User: My target is an HTH arsR-type domain-containing protein. Where does my 63-residue minibinder sit on it?

Target: MDFSAMQSGADKAIKLLKAVSNQNRLMILCCLQDKEMSVTELNQILTIPQSSLSQQLAALRNEGLVKTRREAQSIYYSLDSQEVVQLIDLLHAMYCE

Starting binder: MSEEEQVRLAGFVVLVGRVLIAELEPDAPEEAARRFRRRAVRYLRRRGDTEAERVFRELWDAQ

Predicted starting complex, target first:
Amino acid sequence: MDFSAMQSGADKAIKLLKAVSNQNRLMILCCLQDKEMSVTELNQILTIPQSSLSQQLAALRNEGLVKTRREAQSIYYSLDSQEVVQLIDLLHAMYCE
Amino acid sequence: MSEEEQVRLAGFVVLVGRVLIAELEPDAPEEAARRFRRRAVRYLRRRGDTEAERVFRELWDAQ
Repeated sequence: MDFSAMQSGADKAIKLLKAVSNQNRLMILCCLQDKEMSVTELNQILTIPQSSLSQQLAALRNEGLVKTRREAQSIYYSLDSQEVVQLIDLLHAMYCE
Repeated sequence: MSEEEQVRLAGFVVLVGRVLIAELEPDAPEEAARRFRRRAVRYLRRRGDTEAERVFRELWDAQ
């Protein structure tokens, strides 16, 4: 195993973990596990005001953690990096199983 | 999963636990560490990744 590759991977993982170390962001990302959801659908599950939810989703998109797809008059969010998918899968397996 | 991939997984799980405890549980890190260790071992056992479990325990307990 290349130590330089391990160090680079650890740095990326630390950046990701710090970016999602917010309860609201983590809850949003967990809702998107294996699915896509609109702001309206997320708002029905989460107790976050819709304006704050929209700001959090925009921040997550700008950080490359979620992506969007437009269908009809709705915008759907989904996880946008394999690292985020793997992290959320790990956390779900550890805390919800 | 190869042994090398299992060692990498173990290191990632250690990193996740240490960062999450530092960021989210600064007031009670010893208890948070015990809870995380228990969950991580359970997770790695359910995967059948016996080398990852062993390496995780070694790395975690060395700190």

Reply: On a largely hydrophobic, helical surface. The binder's first helix meets target Ala10, Ala13, Leu17, Ser21, Leu87 and Leu90, while its second covers target Leu90, Ala93, Met94 and Tyr95. All structures and binding effects here are computed, and none has been checked by experiment.

User: Should R39N go into affinity maturation?

Reply: Yes, it is predicted to boost binding. In the binder's second helix, Asn39 keeps the arginine's contacts with target Met94 and Tyr95, and binder Leu20 now reaches target Leu91. A neutral side chain may suit this uncharged patch better. R39N becomes the baseline, the design that further edits build on.

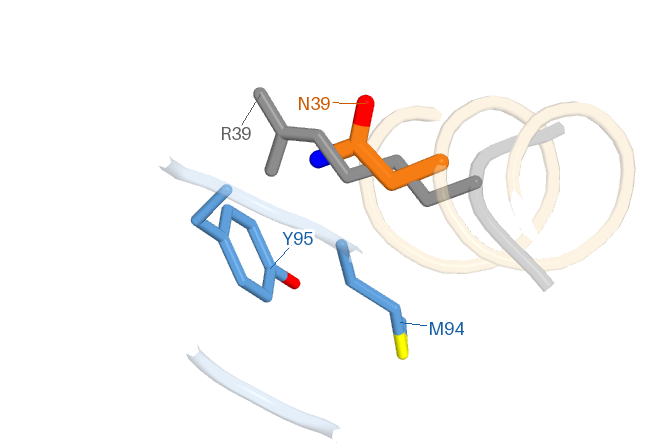
R39N beside target Met94 and Tyr95, with the old side chain gray, the new one orange and target residues blue. In every panel, a dashed line is a polar contact in that particular model; a bond that most other predictions lack is treated as absent in the text.

User: Does the L20S variant hold the target more tightly?

Reply: Seemingly not; its predicted grip loosens. Leu20, in the binder's first helix, rests against target Ser21 and Leu91. With serine, no reliable bound arrangement emerges, perhaps because a small polar group cannot replace that hydrophobic contact. Leucine stays.

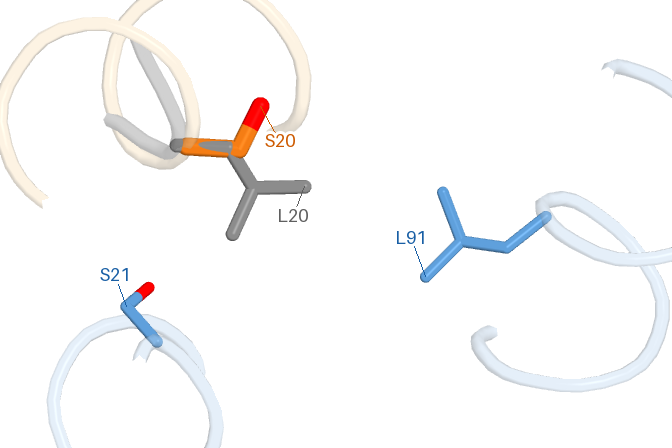
L20S overlaid on the earlier pose, with target Ser21 and Leu91.

User: Is complex formation favoured or disfavoured by R42N?

Reply: Neither, by prediction. Binder Arg42, in the second helix, hydrogen-bonds to the backbone of target Met94. Asparagine makes no lasting contact, and binder Arg46 also leaves target Glu97, so these interactions appear dispensable here. The baseline is unchanged.

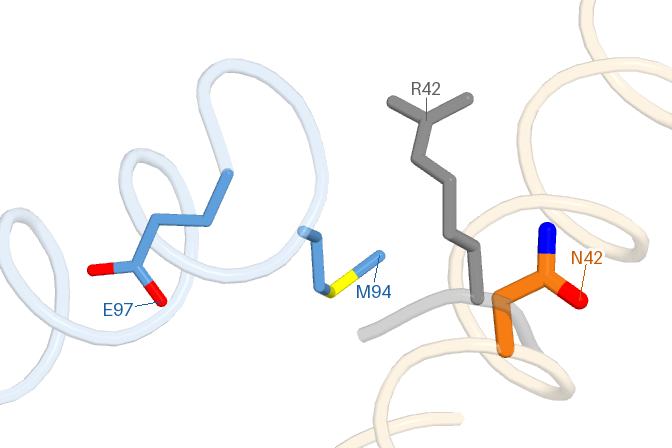
R42N with target Met94 and Glu97.

User: Can the L15F variant out-bind the baseline?

Reply: No, it is predicted to fall far short. Binder Leu15 lies against target Leu17 from the first helix, and phenylalanine leaves the binder's placement uncertain. The rigid ring may be too bulky for that space, and the edit is dropped.

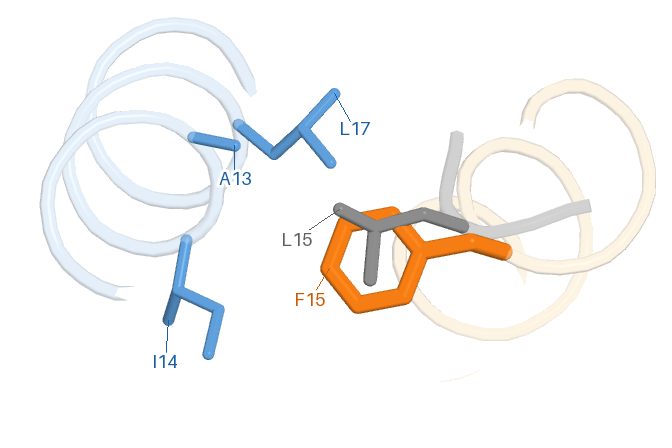
L15F with target Ala13, Ile14 and Leu17.

User: Is E23M expected to enhance or reduce affinity?

Reply: It is expected to reduce it sharply. Binder Glu23, late in the first helix, touches target Ser21, whereas the methionine variant cannot be placed with confidence. This position may need a polar or charged group, so glutamate remains.

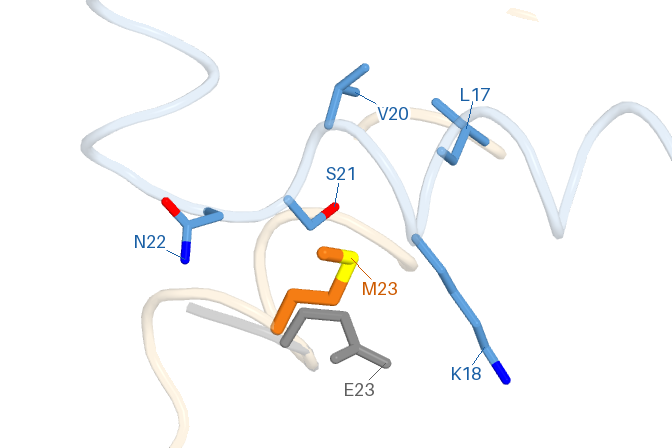
E23M overlaid on the earlier pose, near target Lys18, Ser21 and Asn22.

User: Should L24R go into affinity maturation?

Reply: No, it seems to undermine predicted binding severely. Binder Leu24 sits against target Ser21 and Asn22, and arginine yields no dependable pose. Those polar partners do not by themselves explain the preference for leucine, which is retained.

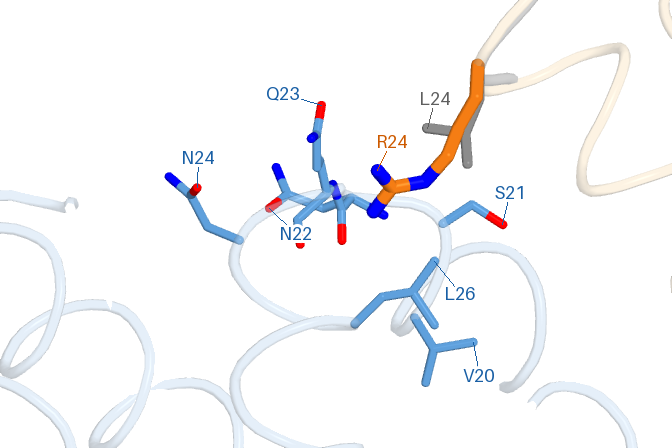
L24R overlaid on the earlier pose, near target Ser21, Asn22 and Gln23.

User: Does a variant with G11A and F12L hold on more tightly?

Reply: Seemingly not; the modelled grip loosens. In the binder's first helix, position 11 has no steady target contact either way, while Leu12 loses the contact Phe12 makes with target Leu90. Losing the ring is a plausible cause, but this round cannot separate the edits. Neither is kept.

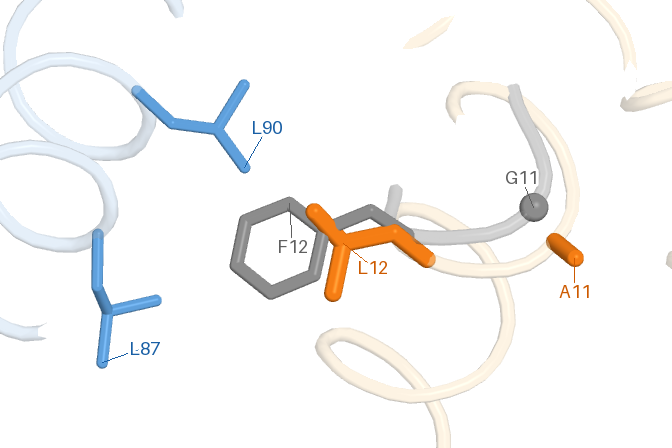
G11A and F12L with target Leu87 and Leu90.

User: Does F36H favour or disfavour the complex?

Reply: It favours it in the predictions. In the second helix, binder His36 still leans on target Met94 and adds a hydrogen bond to target Tyr95, which phenylalanine's ring cannot form. Binder Val13 also reaches target Met94. F36H joins the baseline.

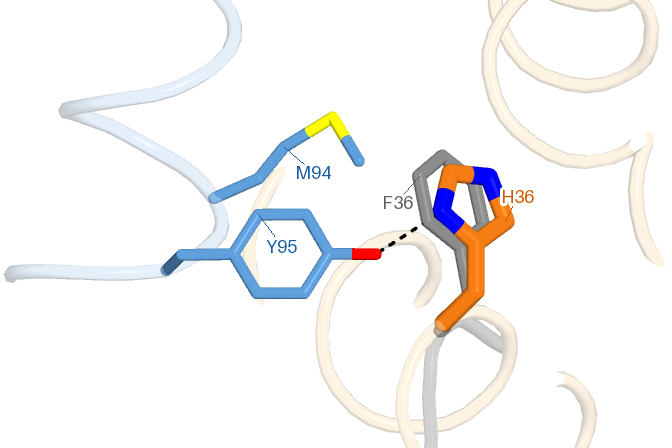
F36H with target Met94 and Tyr95.

User: Can the Y43F variant out-bind that baseline?

Reply: No, the prediction is a tie. Either ring at binder position 43 covers target Leu90, Ala93 and Met94, suggesting that the hydroxyl adds little. Binder Val13 loses touch with target Met94 at no evident cost. Tyrosine stays.

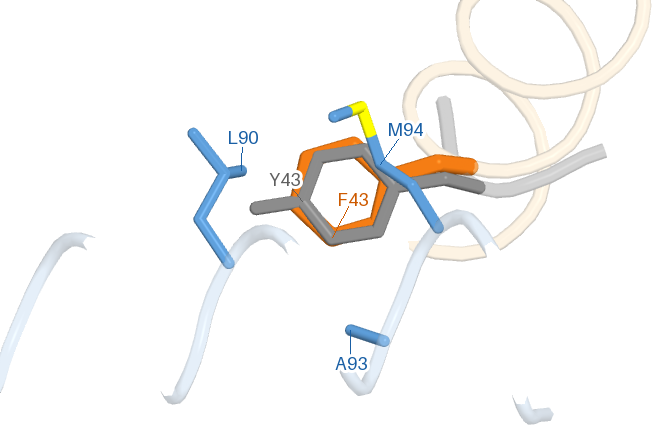
Y43F with target Leu90, Ala93 and Met94.

User: Are L20M and A28N together expected to enhance or reduce affinity?

Reply: They are expected to enhance it, and both carry forward. Binder Met20 keeps target Leu91 and trades target Ser21 for the hydrophobic Leu26, while binder Arg46 meets target Glu97. Binder position 28, in a loop, has no steady target contact before or after. Methionine's flexible reach may help, though neither edit is tested alone.

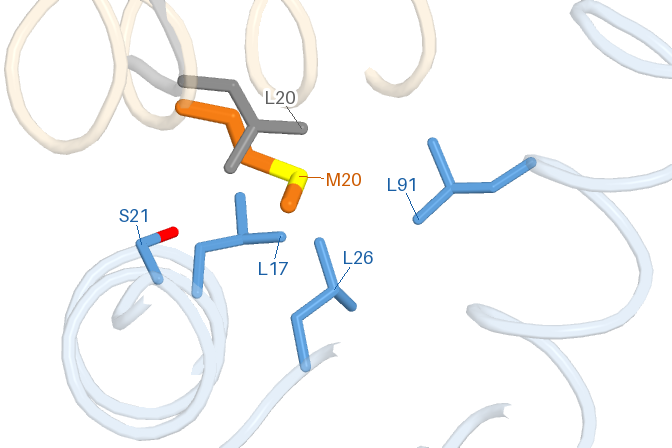
L20M with target Leu17, Ser21, Leu26 and Leu91.

User: Should H36F go into affinity maturation?

Reply: No, it is predicted to undermine binding badly. Binder Phe36 touches target Met94 and Tyr95 but gives up the hydrogen bond to that tyrosine, and binder Leu15 loses target Ile14. Packing alone seems a poor substitute, so histidine remains.

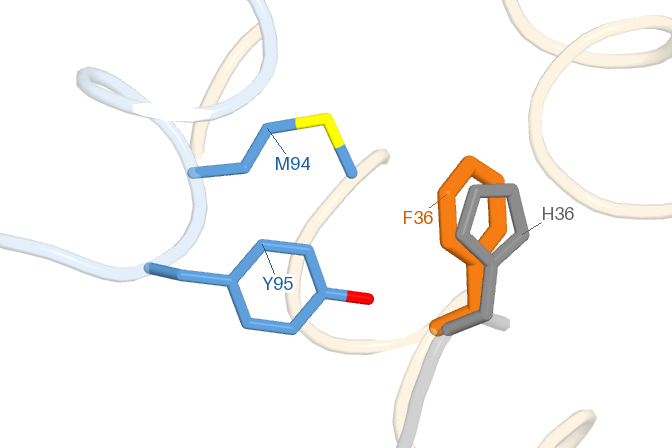
H36F with target Met94 and Tyr95.

User: Does the V16A variant hold the target more tightly?

Reply: Seemingly yes, as modelled. Midway along the first helix, binder Val16 touches target Leu17 and Leu87; alanine keeps only Leu17. Binder Phe12 gains target Leu17, although binder Met20 and Arg46 lose target Leu26 and Glu97, respectively. A smaller side chain may let the helix settle better. V16A enters the baseline.

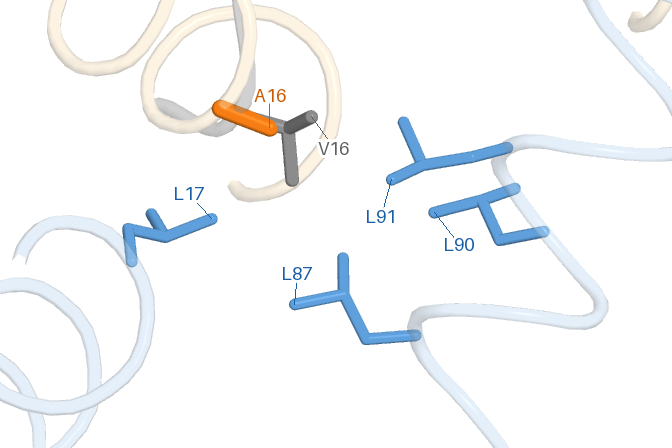
V16A with target Leu17, Leu87, Leu90 and Leu91.

User: On this baseline, is complex formation favoured or disfavoured by H36F?

Reply: Disfavoured, by prediction. Binder Phe36 keeps target Met94 but again lacks the hydrogen bond to target Tyr95. Binder Met20 regains target Leu26, apparently without compensating. Histidine is kept.

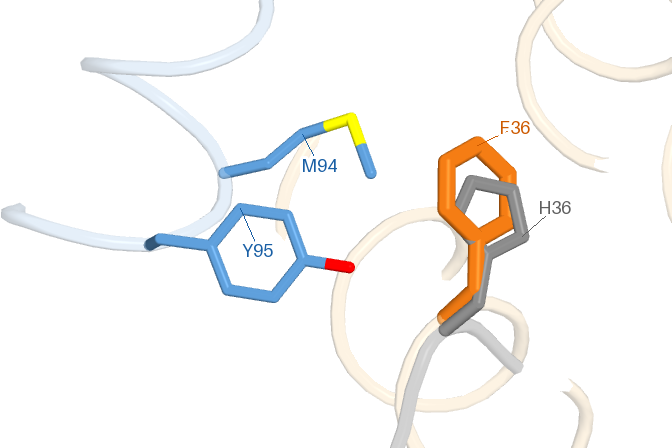
H36F beside target Met94 and Tyr95.

User: Can the N39R variant out-bind the baseline?

Reply: No, it is predicted to fall short. Binder Arg39 touches target Met94 and Tyr95 just as asparagine does, and binder Met20 gains target Leu26, so the contacts do not explain the loss. Asparagine stays.

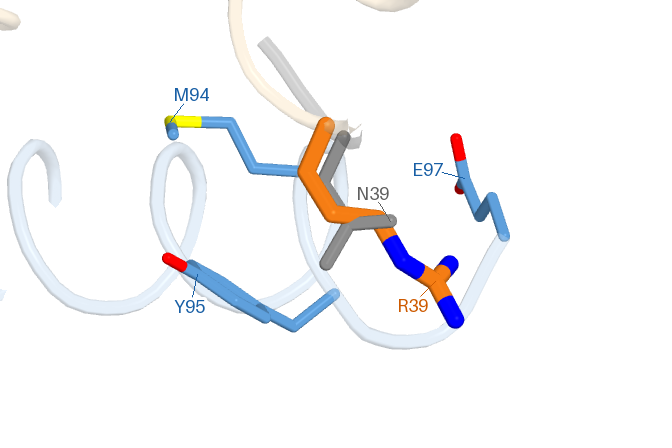
N39R with target Met94, Tyr95 and Glu97.

User: Is N39M expected to enhance or reduce affinity?

Reply: It is expected to do neither. Binder Met39 keeps target Tyr95 but loses target Met94. Since a long neutral side chain is tolerated, arginine's drawback may be its charged, bulky tip. The baseline stands.

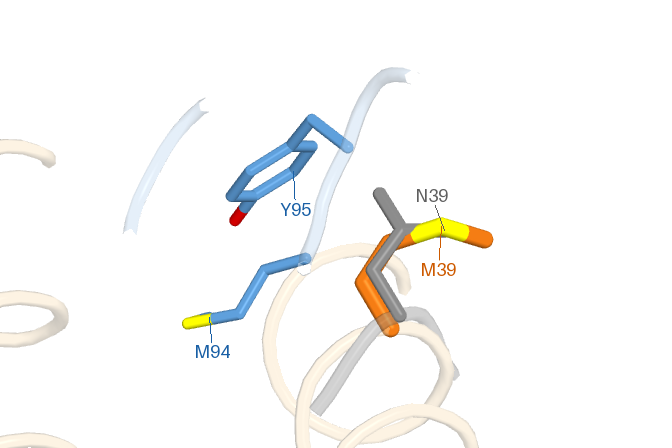
N39M with target Met94 and Tyr95.

User: Should A22P go into affinity maturation?

Reply: Yes, it seems to boost predicted binding, and it is adopted. Neither residue at binder position 22 steadily touches the target, so contacts offer no explanation. Proline restricts the backbone and might reshape the end of the first helix.

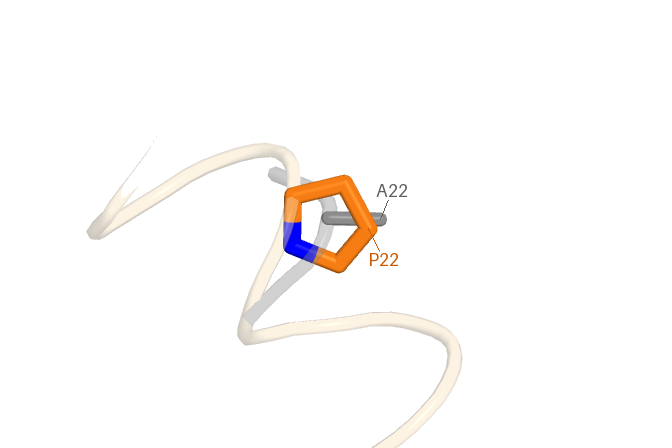
A22P, with no target residue close enough to be drawn.

User: Does a variant with V7I and M20L hold on more tightly?

Reply: Seemingly not; its computed grip loosens. Binder position 7, early in the first helix, makes no lasting target contact with either residue. Binder Leu20 keeps target Leu17 and Leu91 but swaps target Leu26 for Ser21. That fits a preference for methionine, although this round also mixes two edits. Neither is adopted.

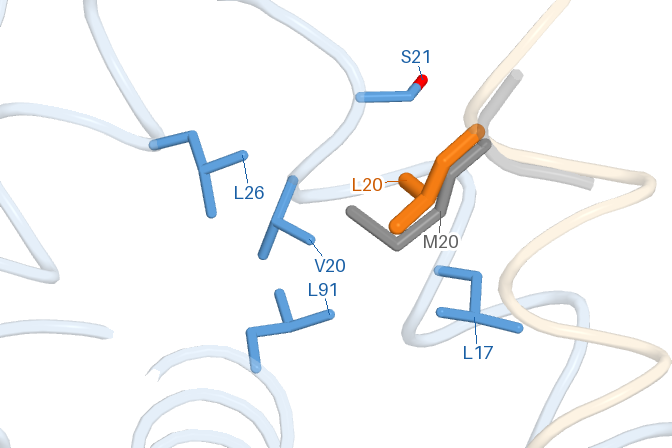
M20L with target Leu17, Ser21, Leu26 and Leu91.

User: Which design is best overall?

Reply: The one carrying V16A, L20M, A22P, A28N, F36H and R39N. It is predicted to bind far better than the start, with a confidently modelled interface.

Final binder: MSEEEQVRLAGFVVLAGRVMIPELEPDNPEEAARRHRRNAVRYLRRRGDTEAERVFRELWDAQ

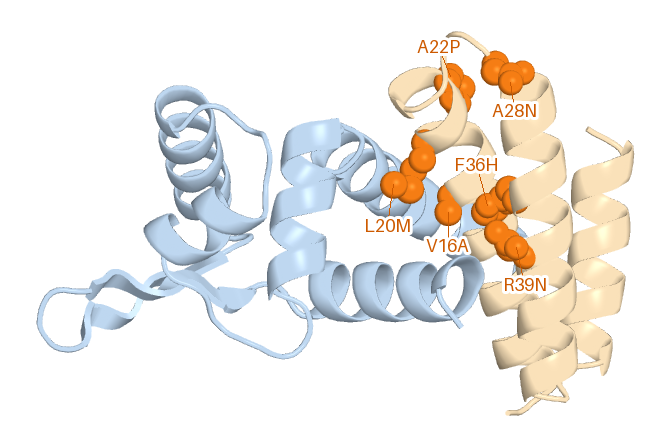
The final complex, with the target pale blue, the binder pale orange and side chains that differ from the start as orange spheres.

User: What does this target want from a binder?

Reply: The predictions favour a first helix with a closely fitted hydrophobic face. Binder Phe12, Leu15, a small Ala16 and Val19 gather around target Leu17, and binder Met20 reaches target Leu26 and Leu91. The evidence for Phe12 and Met20 over leucine comes only from paired edits. Binder Glu23 and Leu24 cover target Ser21, with binder Pro22 apparently helping indirectly.

On the second helix, they favour binder His36 hydrogen-bonding to target Tyr95 and a neutral residue at binder position 39. Either tyrosine or phenylalanine serves at binder position 43, over target Leu90, Ala93 and Met94, and the hydrogen bond from binder Arg42 looks optional.

The predictions weigh most heavily against phenylalanine at binder position 15, methionine at 23 and arginine at 24. They also disfavour serine at 20, arginine at 39 and trading the binder's His36 for phenylalanine.